# Fitting a nanobody to a bacterial phosphatase-domain protein

Let's begin with an aspartate. It sits in a loop of our target, a phosphotyrosine protein phosphatase I domain-containing protein from Pseudomonadota, and offers a negative charge beside a lysine and a patch of hydrophobic side chains.

Here is the target: MTTKDDWPREKRWKDLYIRSTKVARAEQLGLDYPRTTAKQLVQKEETARSTERLKVLFVCSRNQWRSPTAEQLWRKHPQLLTRSGGTSPNARHTVSVEDIRWSDVILVMEEKHKSRLTAEFTRLLDGKTVHVLDIPDDYKFMDKELIEMLEQCVPSILGIE

And here is our starting nanobody: DVQLVESGGGLVQPGGSLRLSCAASGRTLSTYTMGWFRQAPGKEREFIGAILWNSGRAYYALSEYGRFTISRDNSKNTLYLQMNSLRPEDTAVYYCAAIEGVVGYNPKAYQYWGQGTLVTVSS

Backbone model:
């Protein structure tokens, strides 16, 4: 199977899971050949890769619109693990100590979110990368303009395509 | 600024192992991401993996799954790449790179680069 360079990146990594030789993938993952199904190989590879991926935490105030949209956009990216949270105690998911410790990089929607995180998690954020995206609170979940803004800034910040 | 010097390259047989080193100097690395890249003849520079210096957590390109390990020695300001089960297609110039306050896979994101060290895997 040849790699299709014109495919979206999400579709390409899924095809890599499916098209590798069953013998090589089963051996790499410690699975028996030929009893390993394509589904089992994909699940085993996804599990093995979870410790090797860049862990990204997206943050806004309420975790209702902006940060869940960002999380959704990159949820299936083959090199990323994503979470989202909010700085408000009334958020759908309020950012916790566990979220900060989990993350490799934090992308916040506005400067005020960085300030709130720094005030609450001062020591945990020492030496941790926090980027401000400057995306205003004007958009609902999966709004087309919000998606476009996120797709214009997030890949360059994360050093992904 | 940050200066990077790679070493440890050379000729190795297929199936062999090699450890590359990258000595860093010039600045404290605590907020840096340090990465390994390689460039085979006629190919573009390819991401291998990177380490977040402060936490020591590494992340890798999909293509290098399981064969390569990145580590660092904070006391020596040195980054390592342990390469196992080497294949002829691993033949390339290997570069270390560094950037402050940015994480990622794209070589264009990295600001400081070493001169490179040649690894040749001969079949």
């Amino acid at each position: 199977m040849t790699t299709k360079d014109d495919w979206p990146r999400e579709k390409r990594w899924k095809d890599l899971y499916i098209r590798s030789t069953k013998v090589a993938r089963a051996e790499q993952l410690g699975l028996d050949y030929p009893r390993t199904t394509a589904k089992q190989l994909v699940q085993k590879e996804e599990t093995a890769r979870s410790t090797e991926r860049l862990k990204v935490l997206f943050v806004c105030s309420r975790n209702q619109w902006r940060s869940p949209t960002a999380e959704q956009l990159w949820r299936k990216h083959p090199q990323l693990l994503t979470r989202s949270g909010g700085t408000s105690p009334n958020a759908r998911h309020t950012v916790s100590v566990e979220d900060i410790r989990w993350s490799d990089v934090i992308l916040v929607m506005e400067e005020k979110h960085k300030s709130r995180l720094t005030a609450e998690f001062t020591r945990l954020l020492d030496g941790k990368t926090v980027h401000v995206l400057d995306i205003p609170d004007d958009y609902k979940f999966m709004d087309k303009e919000l998606i476009e803004m996120l797709e214009q800034c997030v890949p360059s910040i994360l050093g992904i395509e | 600024d940050v200066q990077l010097v790679e070493s440890g390259g050379g000729l190795v047989q297929p199936g062999g192992s090699l450890r590359l080193s990258c000595a860093a100097s010039g600045r404290t690395l605590s907020t840096y991401t340090m990465g390994w890249f390689r460039q085979a003849p006629g190919k573009e520079r390819e991401f291998i993996g990177a380490i977040l210096w402060n936490s020591g957590r590494a992340y890798y390109a999909l293509s290098e799954y399981g064969r390569f390990t990145i580590s660092r020695d904070n006391s020596k300001n040195t980054l390592y790449l342990q390469m196992n089960s080497l294949r002829p297609e691993d033949t390339a110039v290997y570069y270390c790179a560094a950037i402050e306050g940015v994480v990622g896979y794209n070589p264009k994101a990295y600001q400081y680069w070493g001169q490179g060290t040649l690894v040749t895997v001969s079949s």

That aspartate is target D104, and it forms a salt bridge with R57 in the binder's CDR2 loop. Nearby, CDR3 lies against target L54, V105 and I160. Numbering runs sequentially along each chain, without an antibody scheme.

Every structure here is computed, and every effect on binding comes from a calculation rather than an experiment. We compare each variant with its parent, the best design up to that point.

## 1. L52I and Y105F

We first pair L52I in CDR2 with Y105F in CDR3, and predicted affinity rises. Isoleucine rests against target D104, as leucine does. Removing the tyrosine hydroxyl costs hydrogen bonds to the backbone of target L54 and Q79, but F105 still contacts L54, Q79 and I160, adds G159, and forms a backbone hydrogen bond with L158. Meanwhile, binder V102 picks up target V105, and binder V103 lets go of target L54.

A plain aromatic ring may suit this largely nonpolar patch better, though we cannot separate the mutations. Both go forward in the new parent.

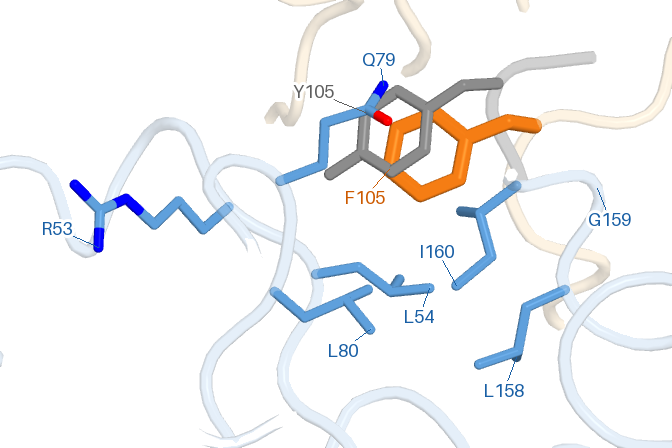
Y105F is shown near target L54, Q79, L158 and I160, with the old side chain gray, the new one orange and target residues blue. Only one of the repeated predictions is pictured each time, with dashes for its possible hydrogen bonds; some don't hold up in repeat predictions, and the text doesn't count them.

## 2. N54S and N106R

With N54S in CDR2 and N106R in CDR3, predicted affinity falls sharply. In the parent, binder N54 has no consistent partner, and N106 only grazes target S156, L158 and G159. The variant cannot be placed reliably on the target, and such faint contacts do not tell us why. We keep the parent.

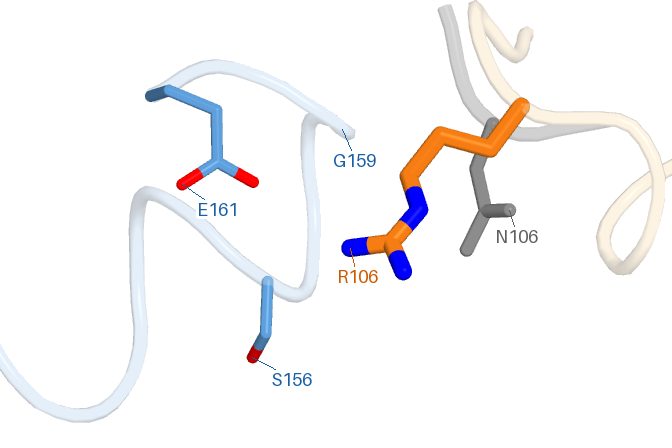
N106R is overlaid on the parent's pose beside target S156, G159 and E161.

## 3. R57H and Y59Q

Now take R57H and Y59Q, both in CDR2. Predicted affinity falls a long way. The parent's arginine pairs with target D104, lies against K55 despite their like charges, and hydrogen-bonds to the R53 backbone, while its tyrosine covers target R53 and L54.

No dependable arrangement emerges for the variant. Histidine is shorter than arginine and mostly neutral, and glutamine lacks an aromatic face, so either could be responsible. Neither is kept.

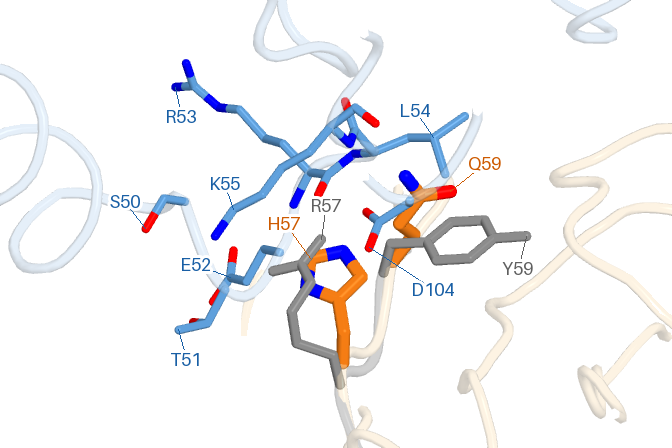
R57H and Y59Q are placed on the parent's pose near target R53, L54, K55 and D104.

## 4. V103P

V103P puts a proline into CDR3, and predicted affinity rises sharply. The parent's valine merely brushes target I157 and L158, whereas proline settles against target L54 and V105. Its neighbours adjust: the backbone hydrogen bond to target T129 passes from binder V102 to G101, and V102 trades target V105 for H131. Over in CDR2, N54 gains a hydrogen bond to the backbone of target D126.

Proline's ring restricts the backbone, so it plausibly holds the loop in a shape that fits this surface. This variant becomes the parent.

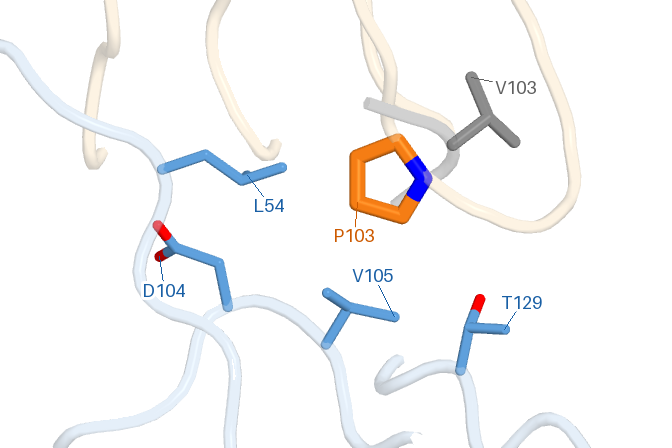
V103P appears with target L54, D104, V105 and T129.

## 5. Y59E

Back in CDR2, Y59E brings a steep fall in predicted affinity. Tyrosine lies across target R53 and L54, and with glutamate the binder finds no convincing position. You might expect an acid to welcome that arginine, but the likelier reading is that this spot needs a broad ring, and that a charge sits poorly beside leucine. Tyrosine stays.

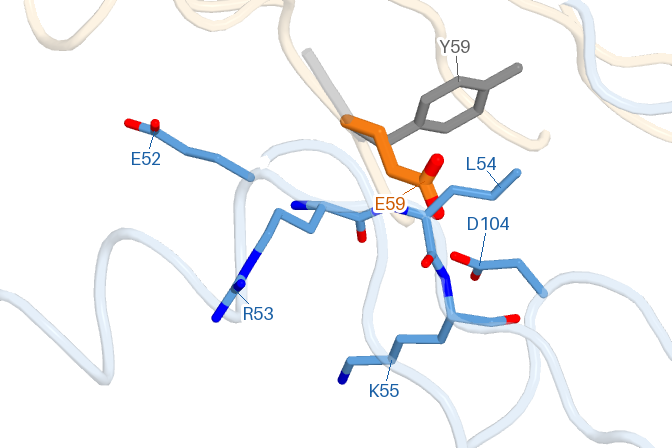
Y59E is superimposed on the parent's pose by target R53, L54 and D104.

## 6. T31H

Moving to CDR1, T31H leaves predicted affinity essentially unchanged. Threonine skims target G127, while the larger histidine makes fuller contact with it, and the binder shifts. The extra contact apparently brings no net benefit, so we retain the parent.

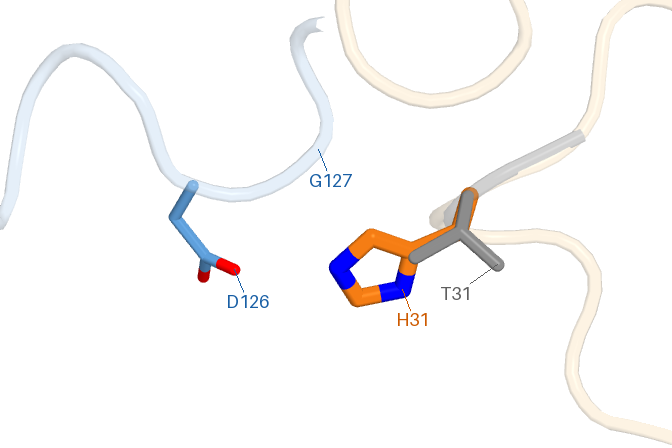
T31H is shown by target D126 and G127, with the parent laid onto the variant's pose.

## 7. S30D and G104P

Combine S30D in CDR1 with G104P in CDR3, and predicted affinity falls heavily. Binder S30 and G104 only lightly touch target G127 and L158, respectively, and the variant's placement is uncertain. Proline may forbid a backbone shape that glycine allows, but the new charge could also contribute. We drop both.

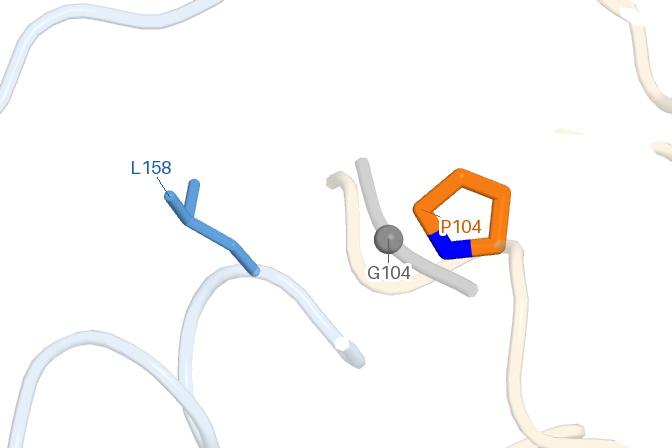
G104P is drawn beside target L158.

## 8. G104F

What about G104F on its own? Predicted affinity falls sharply. Glycine hardly reaches target L158, and a phenyl ring might seem a natural partner for that leucine, yet no reliable complex results. Perhaps CDR3 has no room here, or needs glycine's freedom to turn. The parent stands.

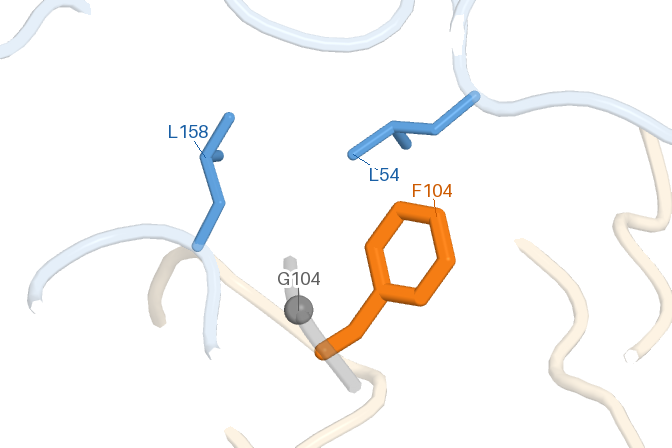
G104F is overlaid on the parent's pose near target L54 and L158.

## 9. G101N and V102I

Next come the CDR3 neighbours G101N and V102I, with a large fall in predicted affinity. Binder residue 101 keeps its backbone hydrogen bond to target T129. Isoleucine retains valine's contacts with target H131 and I157 and adds T129. The contacts leave this loss unexplained, and we set the pair aside.

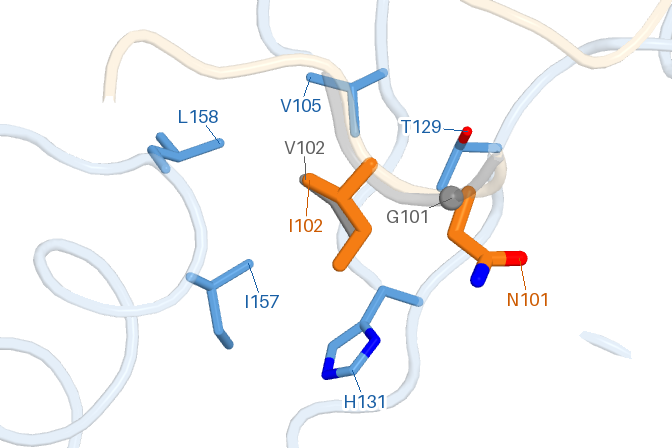
G101N and V102I appear with target T129, H131 and I157.

## 10. G101A and F105L

When CDR3 takes G101A and F105L, predicted affinity falls steeply. Alanine loses the backbone hydrogen bond to target T129. Leucine keeps the one to target L158 and touches G159, but gives up L54 and L80. Binder N54 also loses its bond to target D126.

Leucine may be too small to fill the ring's place, although the alanine could matter just as much. Neither goes forward.

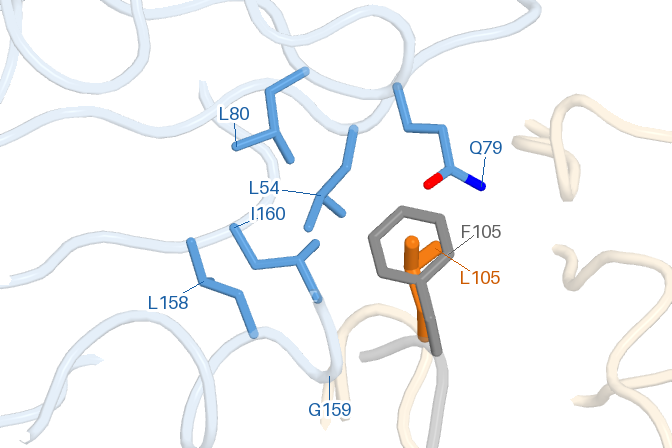
F105L is shown among target L54, Q79, L80, L158 and I160.

## 11. R57K

R57K exchanges one positive CDR2 residue for another, and predicted affinity falls far below the parent's. Lysine preserves the salt bridge to target D104 and the hydrogen bond to the R53 backbone, but loses the bond to T51 and leans on E52 instead of K55. Binder F105 gains target G159, yet binder N54 and Y60 lose their hydrogen bonds to the target, and Y59 leaves target R53.

So charge alone seems insufficient. Arginine's flat guanidinium group can donate hydrogen bonds in several directions, which probably organizes this region. We keep it.

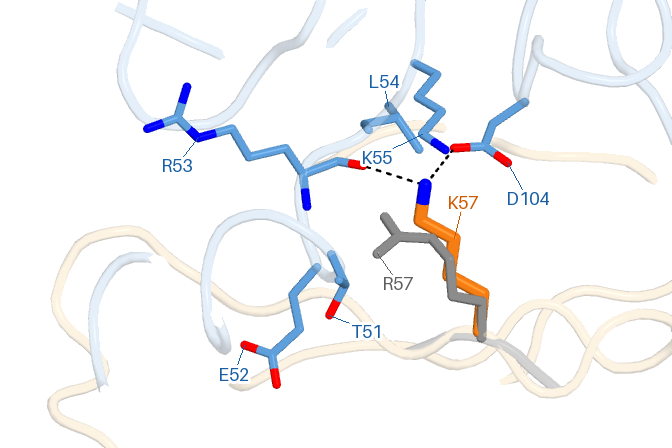
R57K is seen near target T51, E52, R53 and D104, with the parent laid onto the variant's pose.

## 12. S30V and V102L

For S30V in CDR1 together with V102L in CDR3, the fall in predicted affinity is large. Binder residue 30 still just grazes target G127, and leucine keeps target H131 and I157 while adding T129. Nothing in these contacts accounts for the result. We stay with the parent.

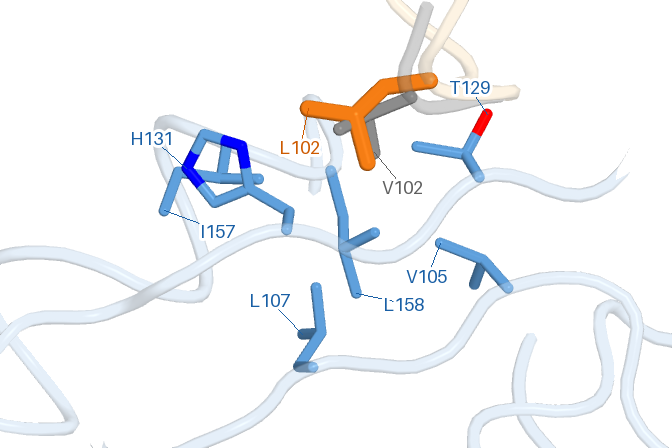
V102L is drawn with target T129, H131 and I157.

## 13. G101L

Here G101L is the only mutation, and predicted affinity falls sharply. The backbone hydrogen bond to target T129 survives, and binder V102 even gains contact with that threonine. Since no contact is lost, we can only infer that this part of CDR3 prefers glycine's small size or flexibility, which would also fit the asparagine and alanine variants. Glycine remains.

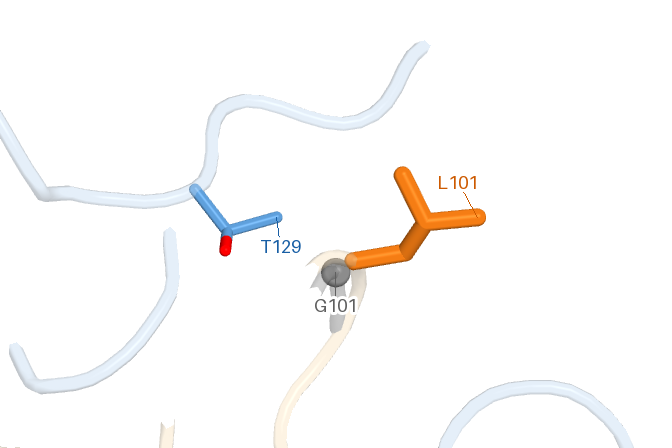
G101L is shown next to target T129.

## 14. P103I

With P103I in CDR3, predicted affinity falls a long way. Isoleucine leaves proline's place on target L54 and V105 and only brushes I157 and L158. The binder shifts, the hydrogen bond to target T129 returns from binder G101 to V102, and the contacts with target H131 and D126 disappear.

This largely reverses what we see with V103P, suggesting that hydrophobicity cannot substitute for proline's shape. We keep proline.

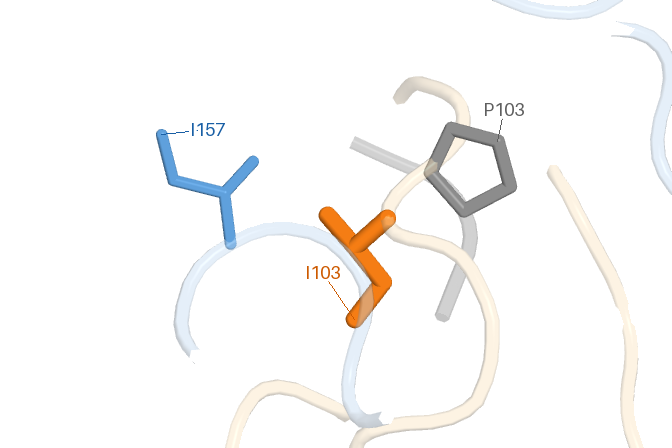
P103I appears beside target I157, with the parent laid onto the variant's pose.

## 15. G101N and P103A

Pairing G101N with P103A in CDR3 makes predicted affinity fall heavily. Alanine fails to hold target L54 and V105, and asparagine surrenders the target T129 hydrogen bond to binder V102. As the binder moves, V102 leaves target H131, N54 releases target D126, and R57 sits less snugly on target D104. This resembles P103I, but either mutation could contribute, and both are dropped.

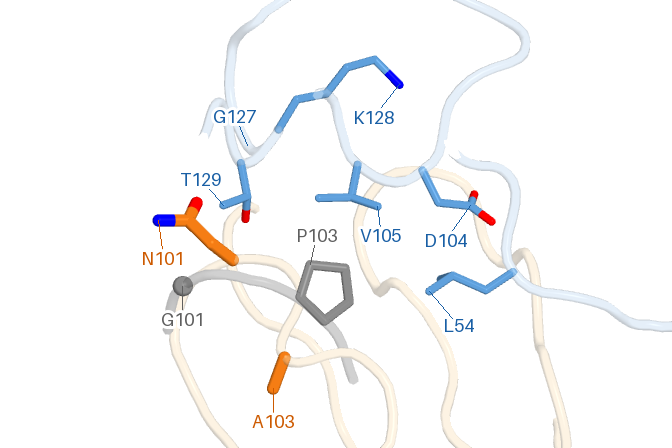
P103A and G101N are shown with target L54, V105, G127 and T129.

## 16. S30N and P103T

Now we have S30N in CDR1 and P103T in CDR3. Predicted affinity falls steeply. Asparagine has no lasting partner, where serine skims target G127, and threonine exchanges target L54 and V105 for a glancing touch on I157 and L158. In the shifted complex, binder V102 takes the target T129 bond from G101 and moves from target H131 and I157 to V105. Losing proline is a plausible cause, though it is not isolated here. The parent stays.

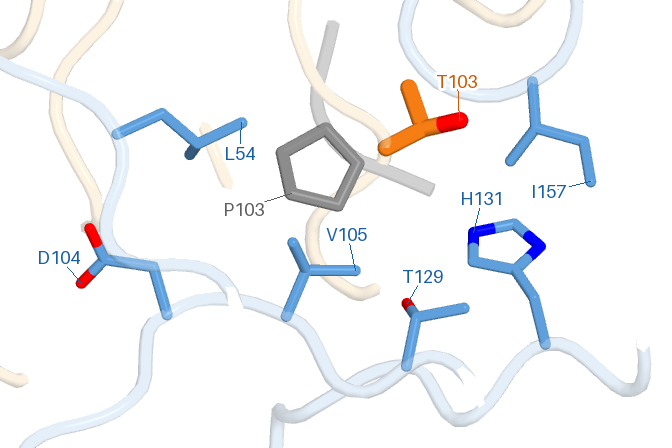
P103T is drawn near target L54, V105, T129 and I157.

## 17. R57L

The CDR2 mutation R57L produces a large fall in predicted affinity. Leucine's side chain can supply neither the salt bridge to target D104 nor the hydrogen bonds to the T51 and R53 backbone, and the variant has no trustworthy placement. Together with lysine and histidine, this points to a need for both arginine's charge and its geometry. Arginine stays.

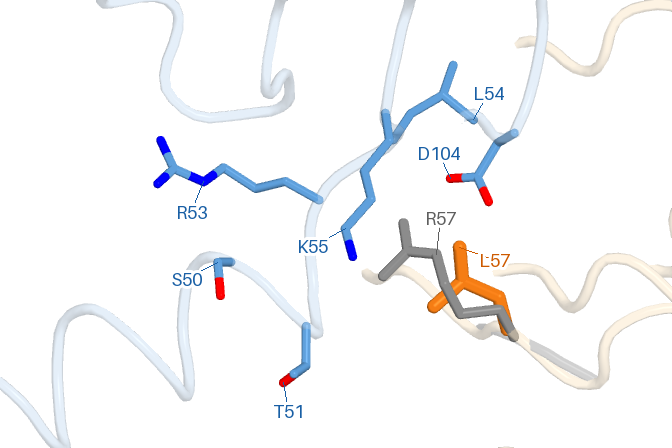
R57L is overlaid on the parent's pose near target T51, R53, K55 and D104.

## 18. V102Y and P103Y

V102Y and P103Y put adjacent tyrosines into CDR3, and predicted affinity falls sharply. Y102 still meets target H131 and I157, and Y103 still meets target L54 and V105. The binder shifts and gains hydrogen bonds to target D104, H131 and G159, while F105 loses its backbone bond to target L158.

The added contacts do not explain a loss, though fitting two bulky rings without proline may strain the loop. We keep the parent.

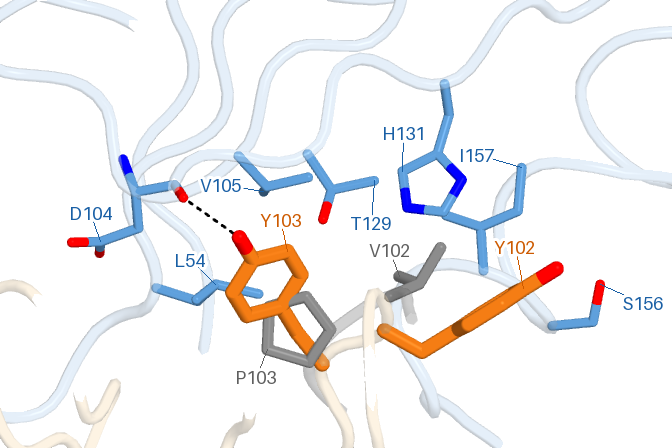
V102Y and P103Y appear with target L54, V105, H131 and I157, with the parent laid onto the variant's pose.

## What this target wants

The best design overall is variant 4, which carries L52I, V103P and Y105F. Its interface is modelled with confidence, and its predicted affinity is far above that of the starting nanobody.

Here is its sequence: DVQLVESGGGLVQPGGSLRLSCAASGRTLSTYTMGWFRQAPGKEREFIGAIIWNSGRAYYALSEYGRFTISRDNSKNTLYLQMNSLRPEDTAVYYCAAIEGVPGFNPKAYQYWGQGTLVTVSS

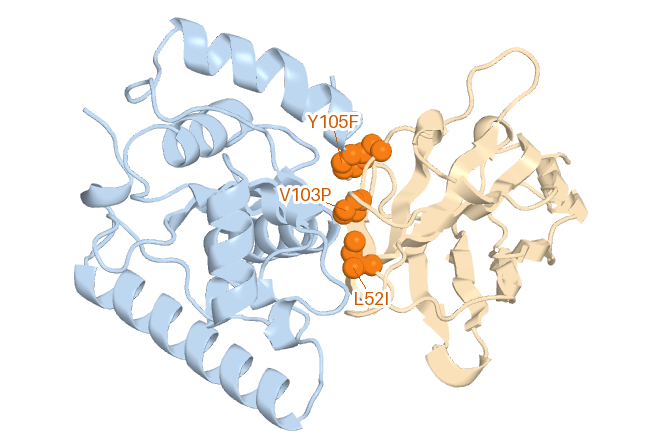
The whole final complex shows the target in pale blue and the binder in pale orange, with the L52I, V103P and Y105F side chains as orange spheres.

So let's return to our aspartate. The predictions favor an arginine at binder position 57, pairing with target D104 while bonding to the backbone of T51 and R53. Beside it they favor tyrosine at 59, lying over target R53 and L54. Binder I52, N54 and the framework residue Y60 add contacts with target D104, D126 and E52, respectively.

In CDR3, the clearest predicted gain comes from proline at 103, seated on target L54 and V105. Glycine is favored at both 101 and 104. Valine at 102, against target H131 and I157, and phenylalanine at 105, among target L54, Q79, L80 and I160, complete the fit, although our evidence for those two comes only from paired mutations.

The predictions argue against replacing that arginine, even with lysine, putting an acid at 59, enlarging either glycine or giving up the proline. Extra contacts alone do not reliably raise predicted affinity. This target appears to want a precise polar anchor beside a compact, well-shaped hydrophobic loop.